The target was the bacterial ribonuclease VapC, with the sequence: MIIDTSAIIAILAGEPGSDALLEALAGADSARMSAATLVEVHAVVARRGDAALGRRVDRLLESLGITIAPFDAEQAAIASRGYREYGRGSGHMAGLNLGDCYSYALAVHADVPLLFVGEDFTHTDVRVAPHPA

The starting design was a 72-residue minibinder: MTFEEGMAKVDEVERMLSEAEANGDLKMIQDALSEAQRVLRAVNPGYTEVVFWLKVLISASKFAIRTLKKAQ

Predicted structure:
């Protein structure tokens, strides 16, 4: 299972649906995040201006057993194609931002489901992680 | 239970889980899960930092149990 920024931020902030995300992680075979996605997580937390959330990030990832996968040239190629096809400005309803494409690329490269919040990825060819009912 | 006692329990469960995972100790992972659930039931729900970490550690313990059982 690959973890998108949207899922980690929802857990960190205790947003509605965070319990279901934790349940999905509990049921996963593996949990990985792109190194590029990790940078985006820290950037989002910094923009929110909440230092408590910032201090939680590394401890949360370690506690959940989320490992960091390197972002390499093969993933960069996938991210670039994903942005061209599904990105903002493409006209596609997915409307992925650049950060979404890092998570997309790792999930496609590893051929495993993506855990996320929202609808954008549902309009792409990415496999969607199962959520408990 | 005080806030400080609650956070001490979080730290204890986290340490138990980390050691249990490193050693492949299924019994200790199950003990960590049970303790996290017990503390979550006992803690003042207004201690949101304690509640947050206990929910995280419950998820992590369940994941570790599944992973270890599949490897056996």
């Amino acid at each position: 299972m690959i973890i998108d920024t949207s899922a980690i931020i929802a857990i960190l902030a205790g947003e509605p649906g965070s319990d279901a995300l934790l349940e999905a992680l509990a049921g996963a075979d593996s949990a990985r995040m792109s190194a590029a996605t990790l940078v985006e997580v820290h950037a989002v937390v910094a923009r929110r201006g909440d230092a408590a959330l910032g201090r939680r990030v590394d401890r949360l990832l370690e506690s959940l057993g989320i490992t960091i996968a390197p972002f390499d040239a093969e993933q960069a190629a996938i991210a670039s194609r994903g942005y061209r096809e599904y990105g903002r400005g493409s006209g596609h309803m997915a409307g992925l931002n650049l950060g979404d494409c890092y998570s997309y690329a790792l999930a496609v490269h590893a051929d495993v489901p993506l855990l996320f919040v929202g609808e954008d990825f549902t309009h792409t060819d990415v496999r969607v992680a199962p959520h408990p009912a | 239970m005080t806030f400080e006692e609650g956070m001490a329990k979080v730290d204890e469960v986290e340490r138990m889980l980390s050691e249990a995972e490193a050693n492949g100790d299924l019994k200790m992972i199950q003990d960590a899960l049970s303790e996290a659930q017990r503390v979550l039931r006992a803690v003042n729900p207004g201690y949101t930092e304690v509640v947050f970490w206990l929910k995280v550690l419950i998820s992590a313990s369940k994941f570790a149990i599944r992973t270890l059982k599949k490897a056996q």

All structures and binding outcomes described here were computed predictions, not measurements.

The first candidate combined K55G and V56R in binder helix 3, where K55 had formed a salt bridge with target D19 and V56 had rested against target L60 and L64. It was predicted to bind far more weakly than the starting design, which remained the current lead. No reliable pose emerged. The lost ion pair and a bulky, charged group among leucines were both plausible causes.

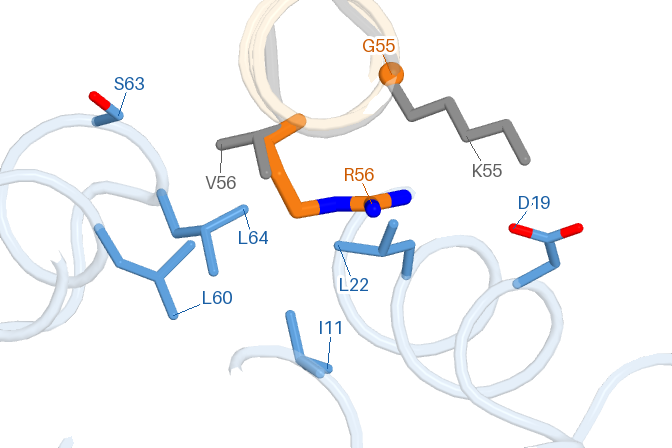
K55G and V56R overlaid on the starting pose near target D19, L60 and L64, with old side chains gray, new ones orange and target residues blue. Throughout, dashed lines are the polar contacts of just the one model drawn; the discussion ignores those that don't recur across predictions.

F52Y and R66E altered opposite ends of helix 3. F52 had packed against target I11, L12 and R56, while R66 had hydrogen-bonded to the backbone of target A26 and G27 and paired with D29. Predicted binding was much weaker, and the binder could not be placed with confidence. A hydroxyl in a largely nonpolar site, or a carboxylate facing target D29, may have been responsible.

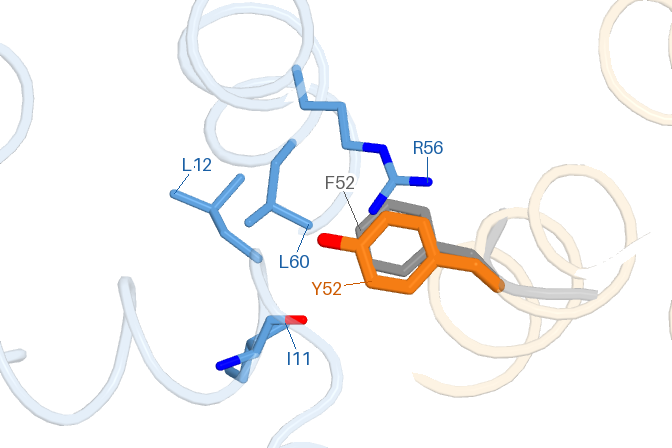
F52Y overlaid on the starting pose beside target I11, L12, R56 and L60.

The single replacement E49Y changed a helix 3 glutamate that had formed a salt bridge with target R56. This candidate was also predicted to bind far more weakly. It gave no dependable pose, possibly because the large, neutral ring could not supply the charge pairing.

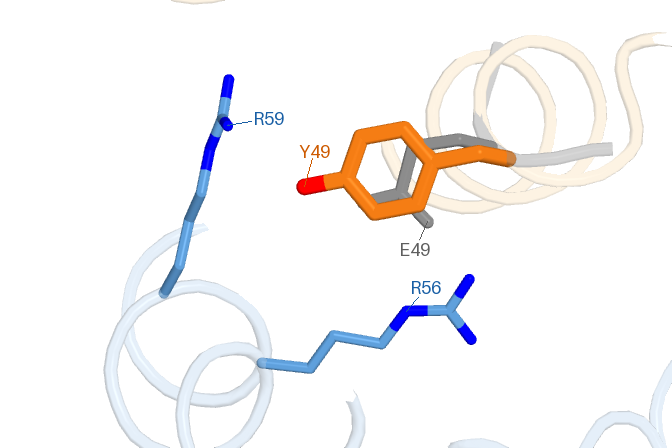
E49Y overlaid on the starting pose near target R56 and R59.

K62L replaced a helix 3 lysine that had lain against target A26. Predicted binding was essentially unchanged, and the replacement was not kept. Leucine made the same contact, suggesting that the hydrocarbon portion of lysine mattered more here than its charge.

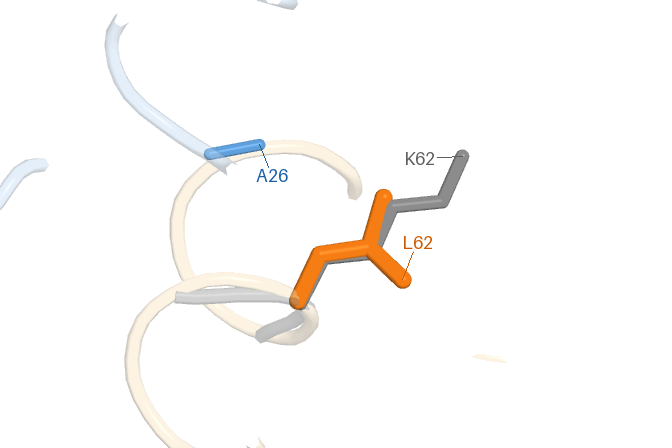
K62L beside target A26.

In R66H, histidine took the place of the arginine that had engaged the backbone of target A26 and G27 and the carboxylate of D29. The candidate was predicted to bind far more tightly and became the current lead. H66 hydrogen-bonded to the G27 backbone and to D29. Nearby, binder F63 gained a backbone-to-backbone hydrogen bond with target A26 and packing against A31, and binder K70 settled against target D29. In this background, the shorter side chain may have let the end of helix 3 sit more snugly on the target loop.

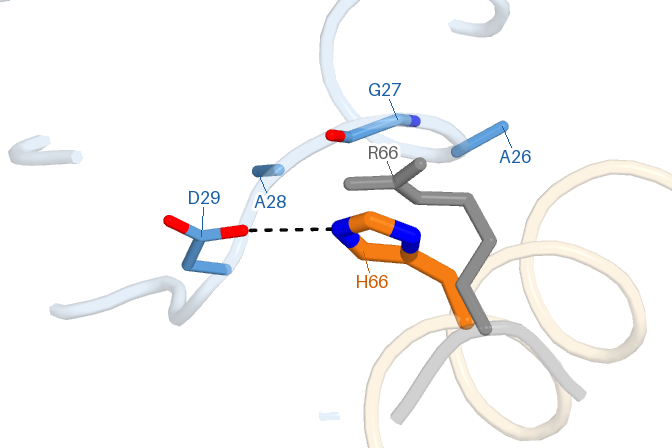
R66H with target A26, G27, A28 and D29.

A60G removed a methyl group from helix 3 that had only grazed target S63 and L64. Tighter binding was predicted, so G60 joined H66 in the current lead. Glycine stayed in marginal contact with the same residues, and binder E14 lost its hydrogen bond to target S63. These contacts did not explain the gain.

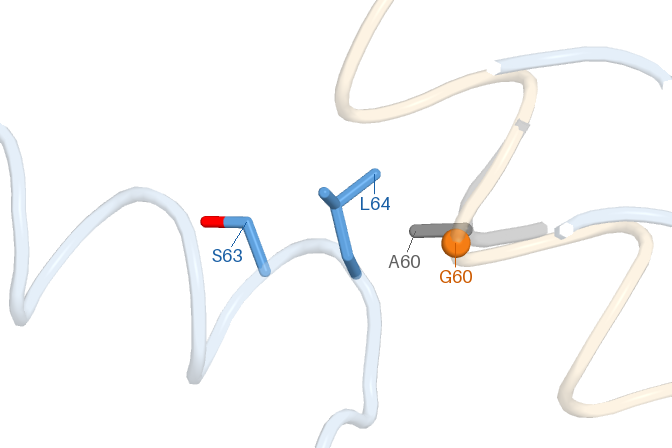
A60G opposite target S63 and L64.

F52D substituted aspartate for the aromatic ring that had covered target I11, L12 and R56. Relative to the current lead, it was predicted to bind much more weakly. D52 still touched R56 but lay near the like-charged target D50, and the pose shifted. Binder D11 and E49 lost their salt bridges to target R59 and R56, and binder W53 left target L60. New contacts from binder K62 to target D19 and from binder F63 to target L25 and L64 did not compensate. Lost hydrophobic packing and charge repulsion probably both contributed.

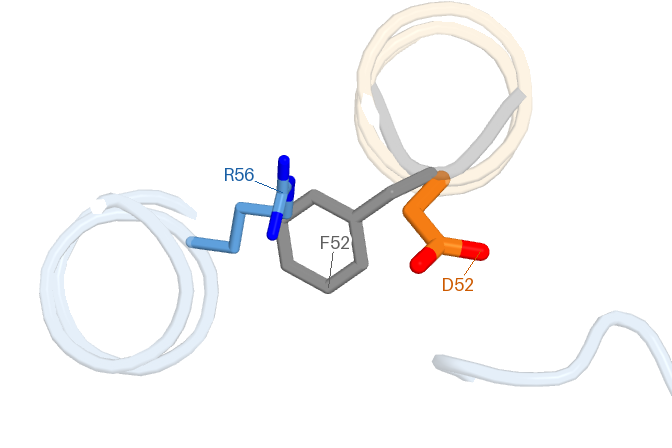
F52D near target R56, with the previous binder overlaid on the new pose.

The next candidate carried H66M and T67L near the end of helix 3. H66 had hydrogen-bonded to the target G27 backbone and D29, whereas T67 had only brushed target A28 and D29. Binding was predicted to be far weaker. M66 lay against target L22 and E23 instead, and L67 scarcely reached A26. The backbone bond from binder F63 and the packing of binder K70 were lost. Nonpolar side chains may have suited the polar loop poorly, although their separate effects were unresolved.

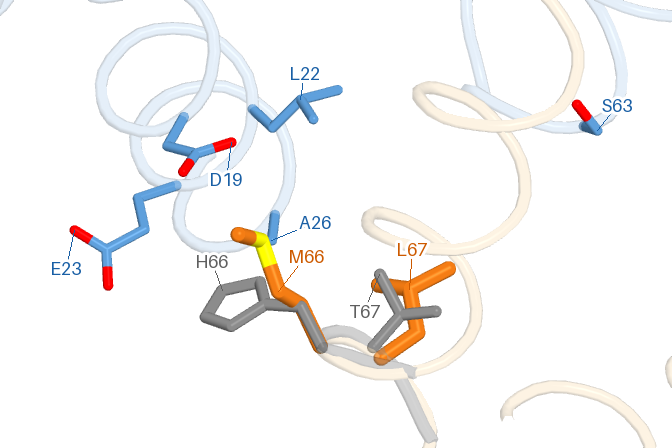
H66M and T67L near target L22, E23 and A26, with the previous binder overlaid on the new pose.

E14Q in helix 1 and K55V in helix 3 neutralized residues that had formed salt bridges with target R59 and D19, respectively. The resulting design was predicted to bind far more weakly. Q14 stayed against R59 and hydrogen-bonded to it and to target S63, but V55 made only glancing contact with target L22. Target A26 also lost its packing with binder K62 and its backbone bond to binder F63. Neutral contacts apparently could not stand in for one or both ion pairs.

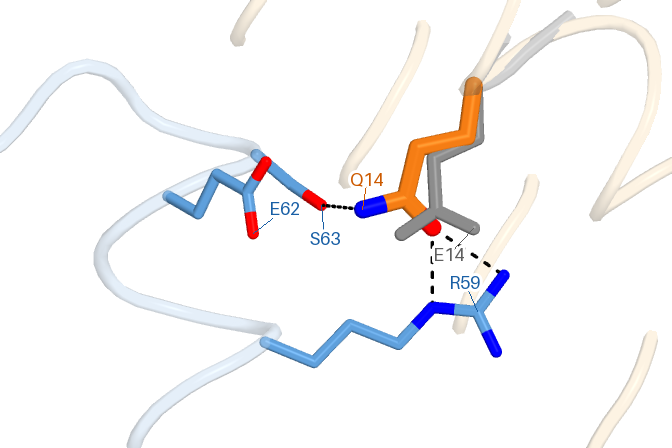
E14Q with target R59, E62 and S63.

W53L was paired with V56R in helix 3, where W53 had spanned target R56, R59 and L60 and V56 had contacted target L60 and L64. Much weaker binding was predicted, with no trustworthy pose. Both candidates containing V56R had now fared badly, consistent with a poor fit for charge on the leucine patch. Neither isolated that replacement, however, and losing the broad tryptophan ring could also have mattered.

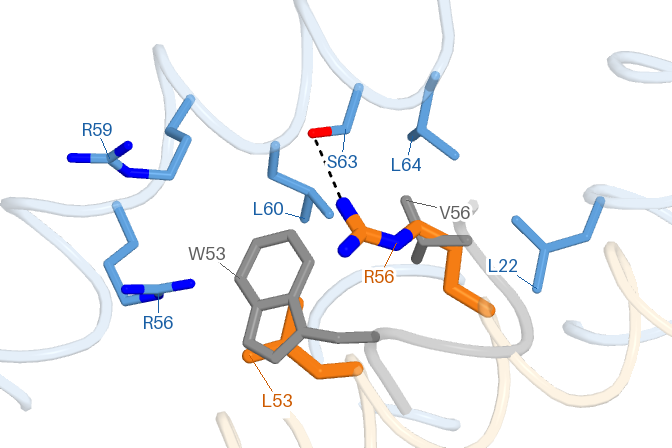
W53L and V56R near target R56, R59, L60 and L64.

K55S and S59R changed successive turns of helix 3. K55 had paired with target D19, and S59 had sat against target L22 and hydrogen-bonded to its backbone. This candidate was expected to bind far more weakly, and its placement was uncertain. Arginine may have been too large for such a close approach, and serine at position 55 could not preserve the salt bridge.

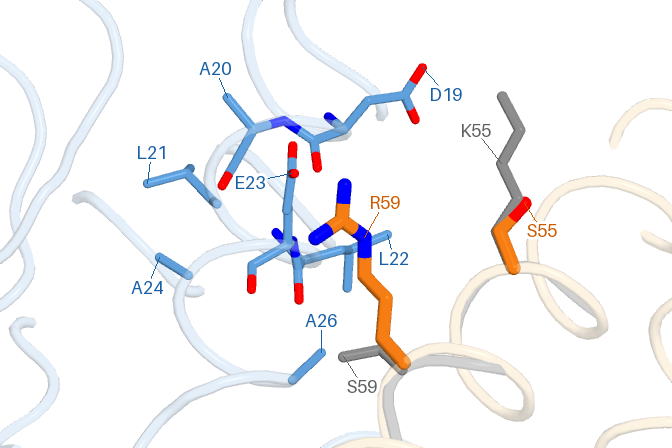
K55S and S59R overlaid on the current lead's pose near target D19, L22, E23 and A26.

S59A removed only the hydroxyl of the serine that had bonded to the target L22 backbone. It was predicted to bind about as tightly as the current lead, which was retained. Alanine still packed against L22, although binder F63 lost its backbone bond to target A26. Small size therefore seemed to matter more than hydrogen bonding at position 59.

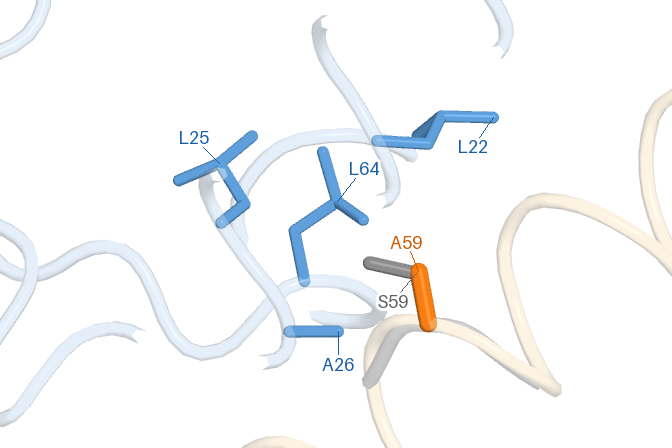
S59A among target L22, L25, A26 and L64.

L17W enlarged a helix 1 residue that had just reached target S63, while F52A shortened the side chain that had contacted target I11, L12 and R56. Together they gave far weaker predicted binding and no well-defined complex. Loss of the phenyl ring was a likely cause, in line with F52D, but an effect of the added tryptophan could not be excluded.

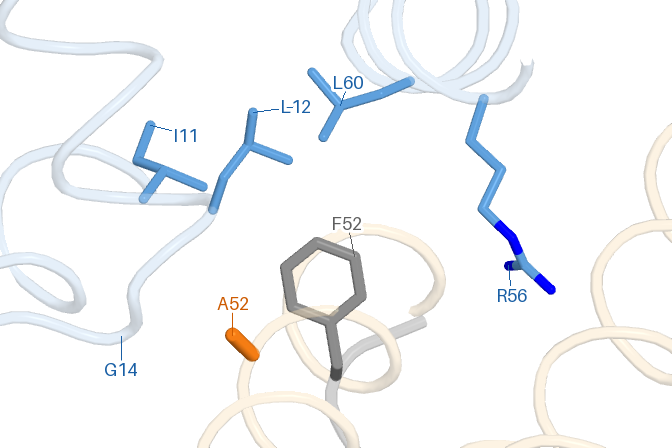
F52A with target I11, L12, R56 and L60.

With E49M, the glutamate paired with target R56 became an uncharged residue of similar length. The candidate was predicted to bind much more weakly. Methionine lay against R56 without a salt bridge, binder F52 lost contact with that arginine, and binder F63 lost its backbone bond to target A26. Taken with E49Y, this pointed to a need for negative charge at position 49.

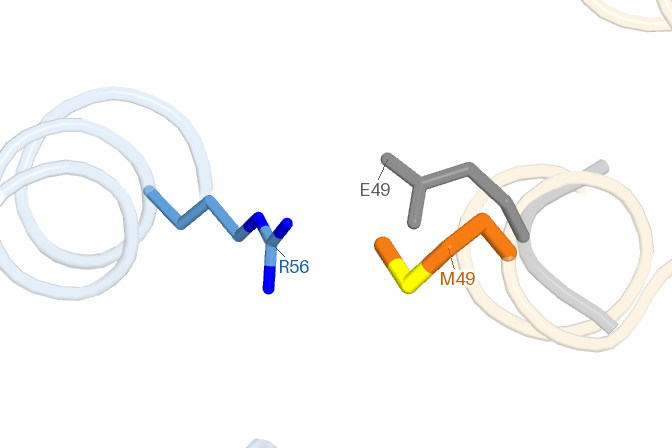
E49M beside target R56.

A20G and E21R changed adjacent helix 1 residues, neither of which had made a consistent target contact. This design was predicted to bind more tightly, and both replacements were carried into the current lead. G20 remained out of contact, while R21 hydrogen-bonded to the backbone of target E62 and S63. A long, positive side chain is well suited to the exposed carbonyls near the end of a helix, which offered a plausible explanation, but neither replacement was tested alone.

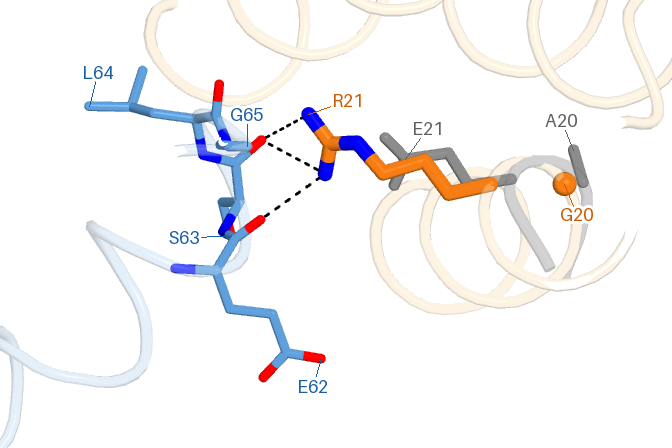
A20G and E21R near target E62, S63, L64 and G65.

L57N introduced an amide at a helix 3 position that had lightly touched target S63. The prediction showed no appreciable change in binding, and leucine was kept. Asparagine made the same faint contact, so this position probably contributed little to the interface.

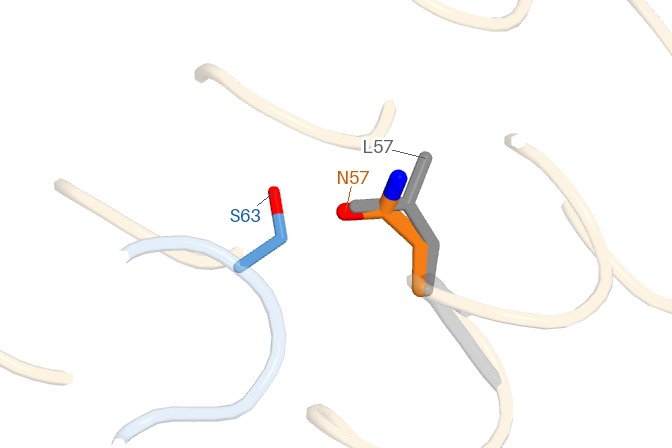
L57N near target S63.

H66R restored arginine in place of a histidine that, in the current lead, had hydrogen-bonded only to target D29. The two designs were predicted to bind about equally well, and H66 stayed. R66 formed a salt bridge with D29, packed against target G27 and bonded to the backbone of G27 and A28, while the backbone bond of binder F63 and the packing of binder K70 disappeared. These changes may have offset each other. The earlier advantage of histidine thus appeared to depend on the rest of the binder, which had since changed at positions 20, 21 and 60.

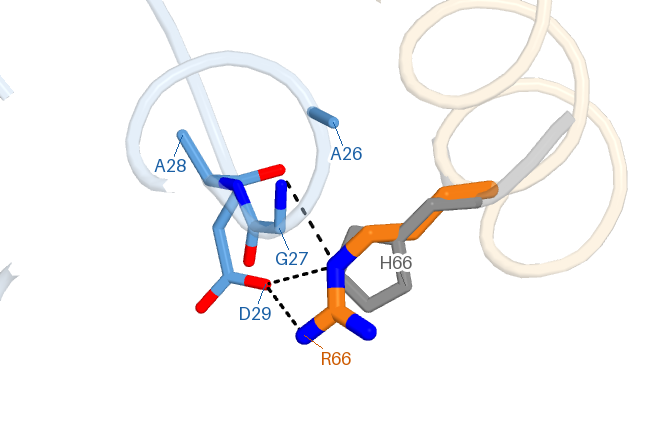
H66R with target A26, G27, A28 and D29.

L17S placed a small polar residue in helix 1 where leucine had skimmed target S63. Predicted binding held about level, and the current lead was unchanged. S17 made no persistent contact, and binder R21 lost its bond to the S63 backbone, suggesting that neither interaction was essential.

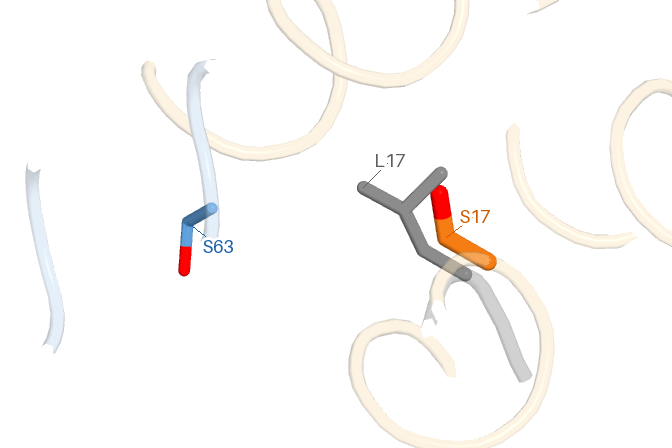
L17S near target S63.

The best design of the series carried A20G, E21R, A60G and R66H. Its interface was modelled with confidence, and it was predicted to bind far more tightly than the starting design. Its sequence was: MTFEEGMAKVDEVERMLSEGRANGDLKMIQDALSEAQRVLRAVNPGYTEVVFWLKVLISGSKFAIHTLKKAQ

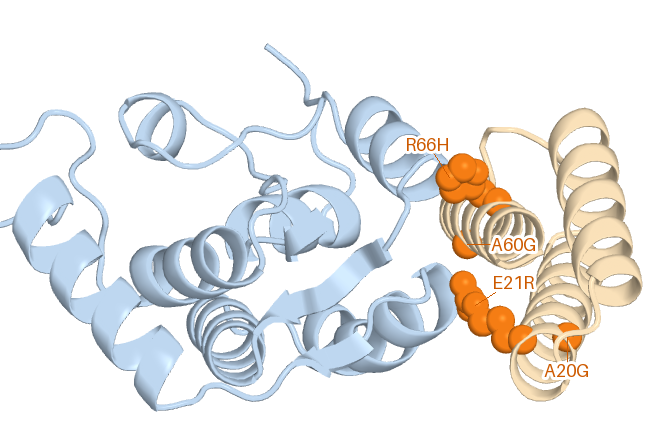
The final complex, with the target pale blue, the binder pale orange and side chains that differ from the start shown as orange spheres.

Overall, the predictions favored a hydrophobic face on binder helix 3, with F52 on target I11, L12 and R56, W53 across target R56, R59 and L60, and V56 on target L60 and L64. Binder F63, which was never varied, covered target A26 and the segment following it. Complementary charges surrounded this face. Single replacements most clearly supported an acidic residue at binder position 49, opposite target R56. Binder D11 and E14 paired with target R59, and binder K55 with target D19, although their individual contributions were not isolated.

At the margins, the predictions favored serine or alanine at binder position 59, glycine at 60, and the combination of G20 with an R21 that reached the target backbone. Position 66 suited a hydrogen-bond donor for the target D29 loop, with histidine matching or exceeding arginine depending on the background. Binder positions 17, 57 and 62 tolerated the single replacements tried. The clearest changes to avoid were an acidic residue in place of F52 and loss of the charge at 49. Paired replacements also argued, less directly, against other changes to F52, shrinking W53, removing K55, placing arginine at 56 or 59, and putting an acidic or nonpolar residue at 66.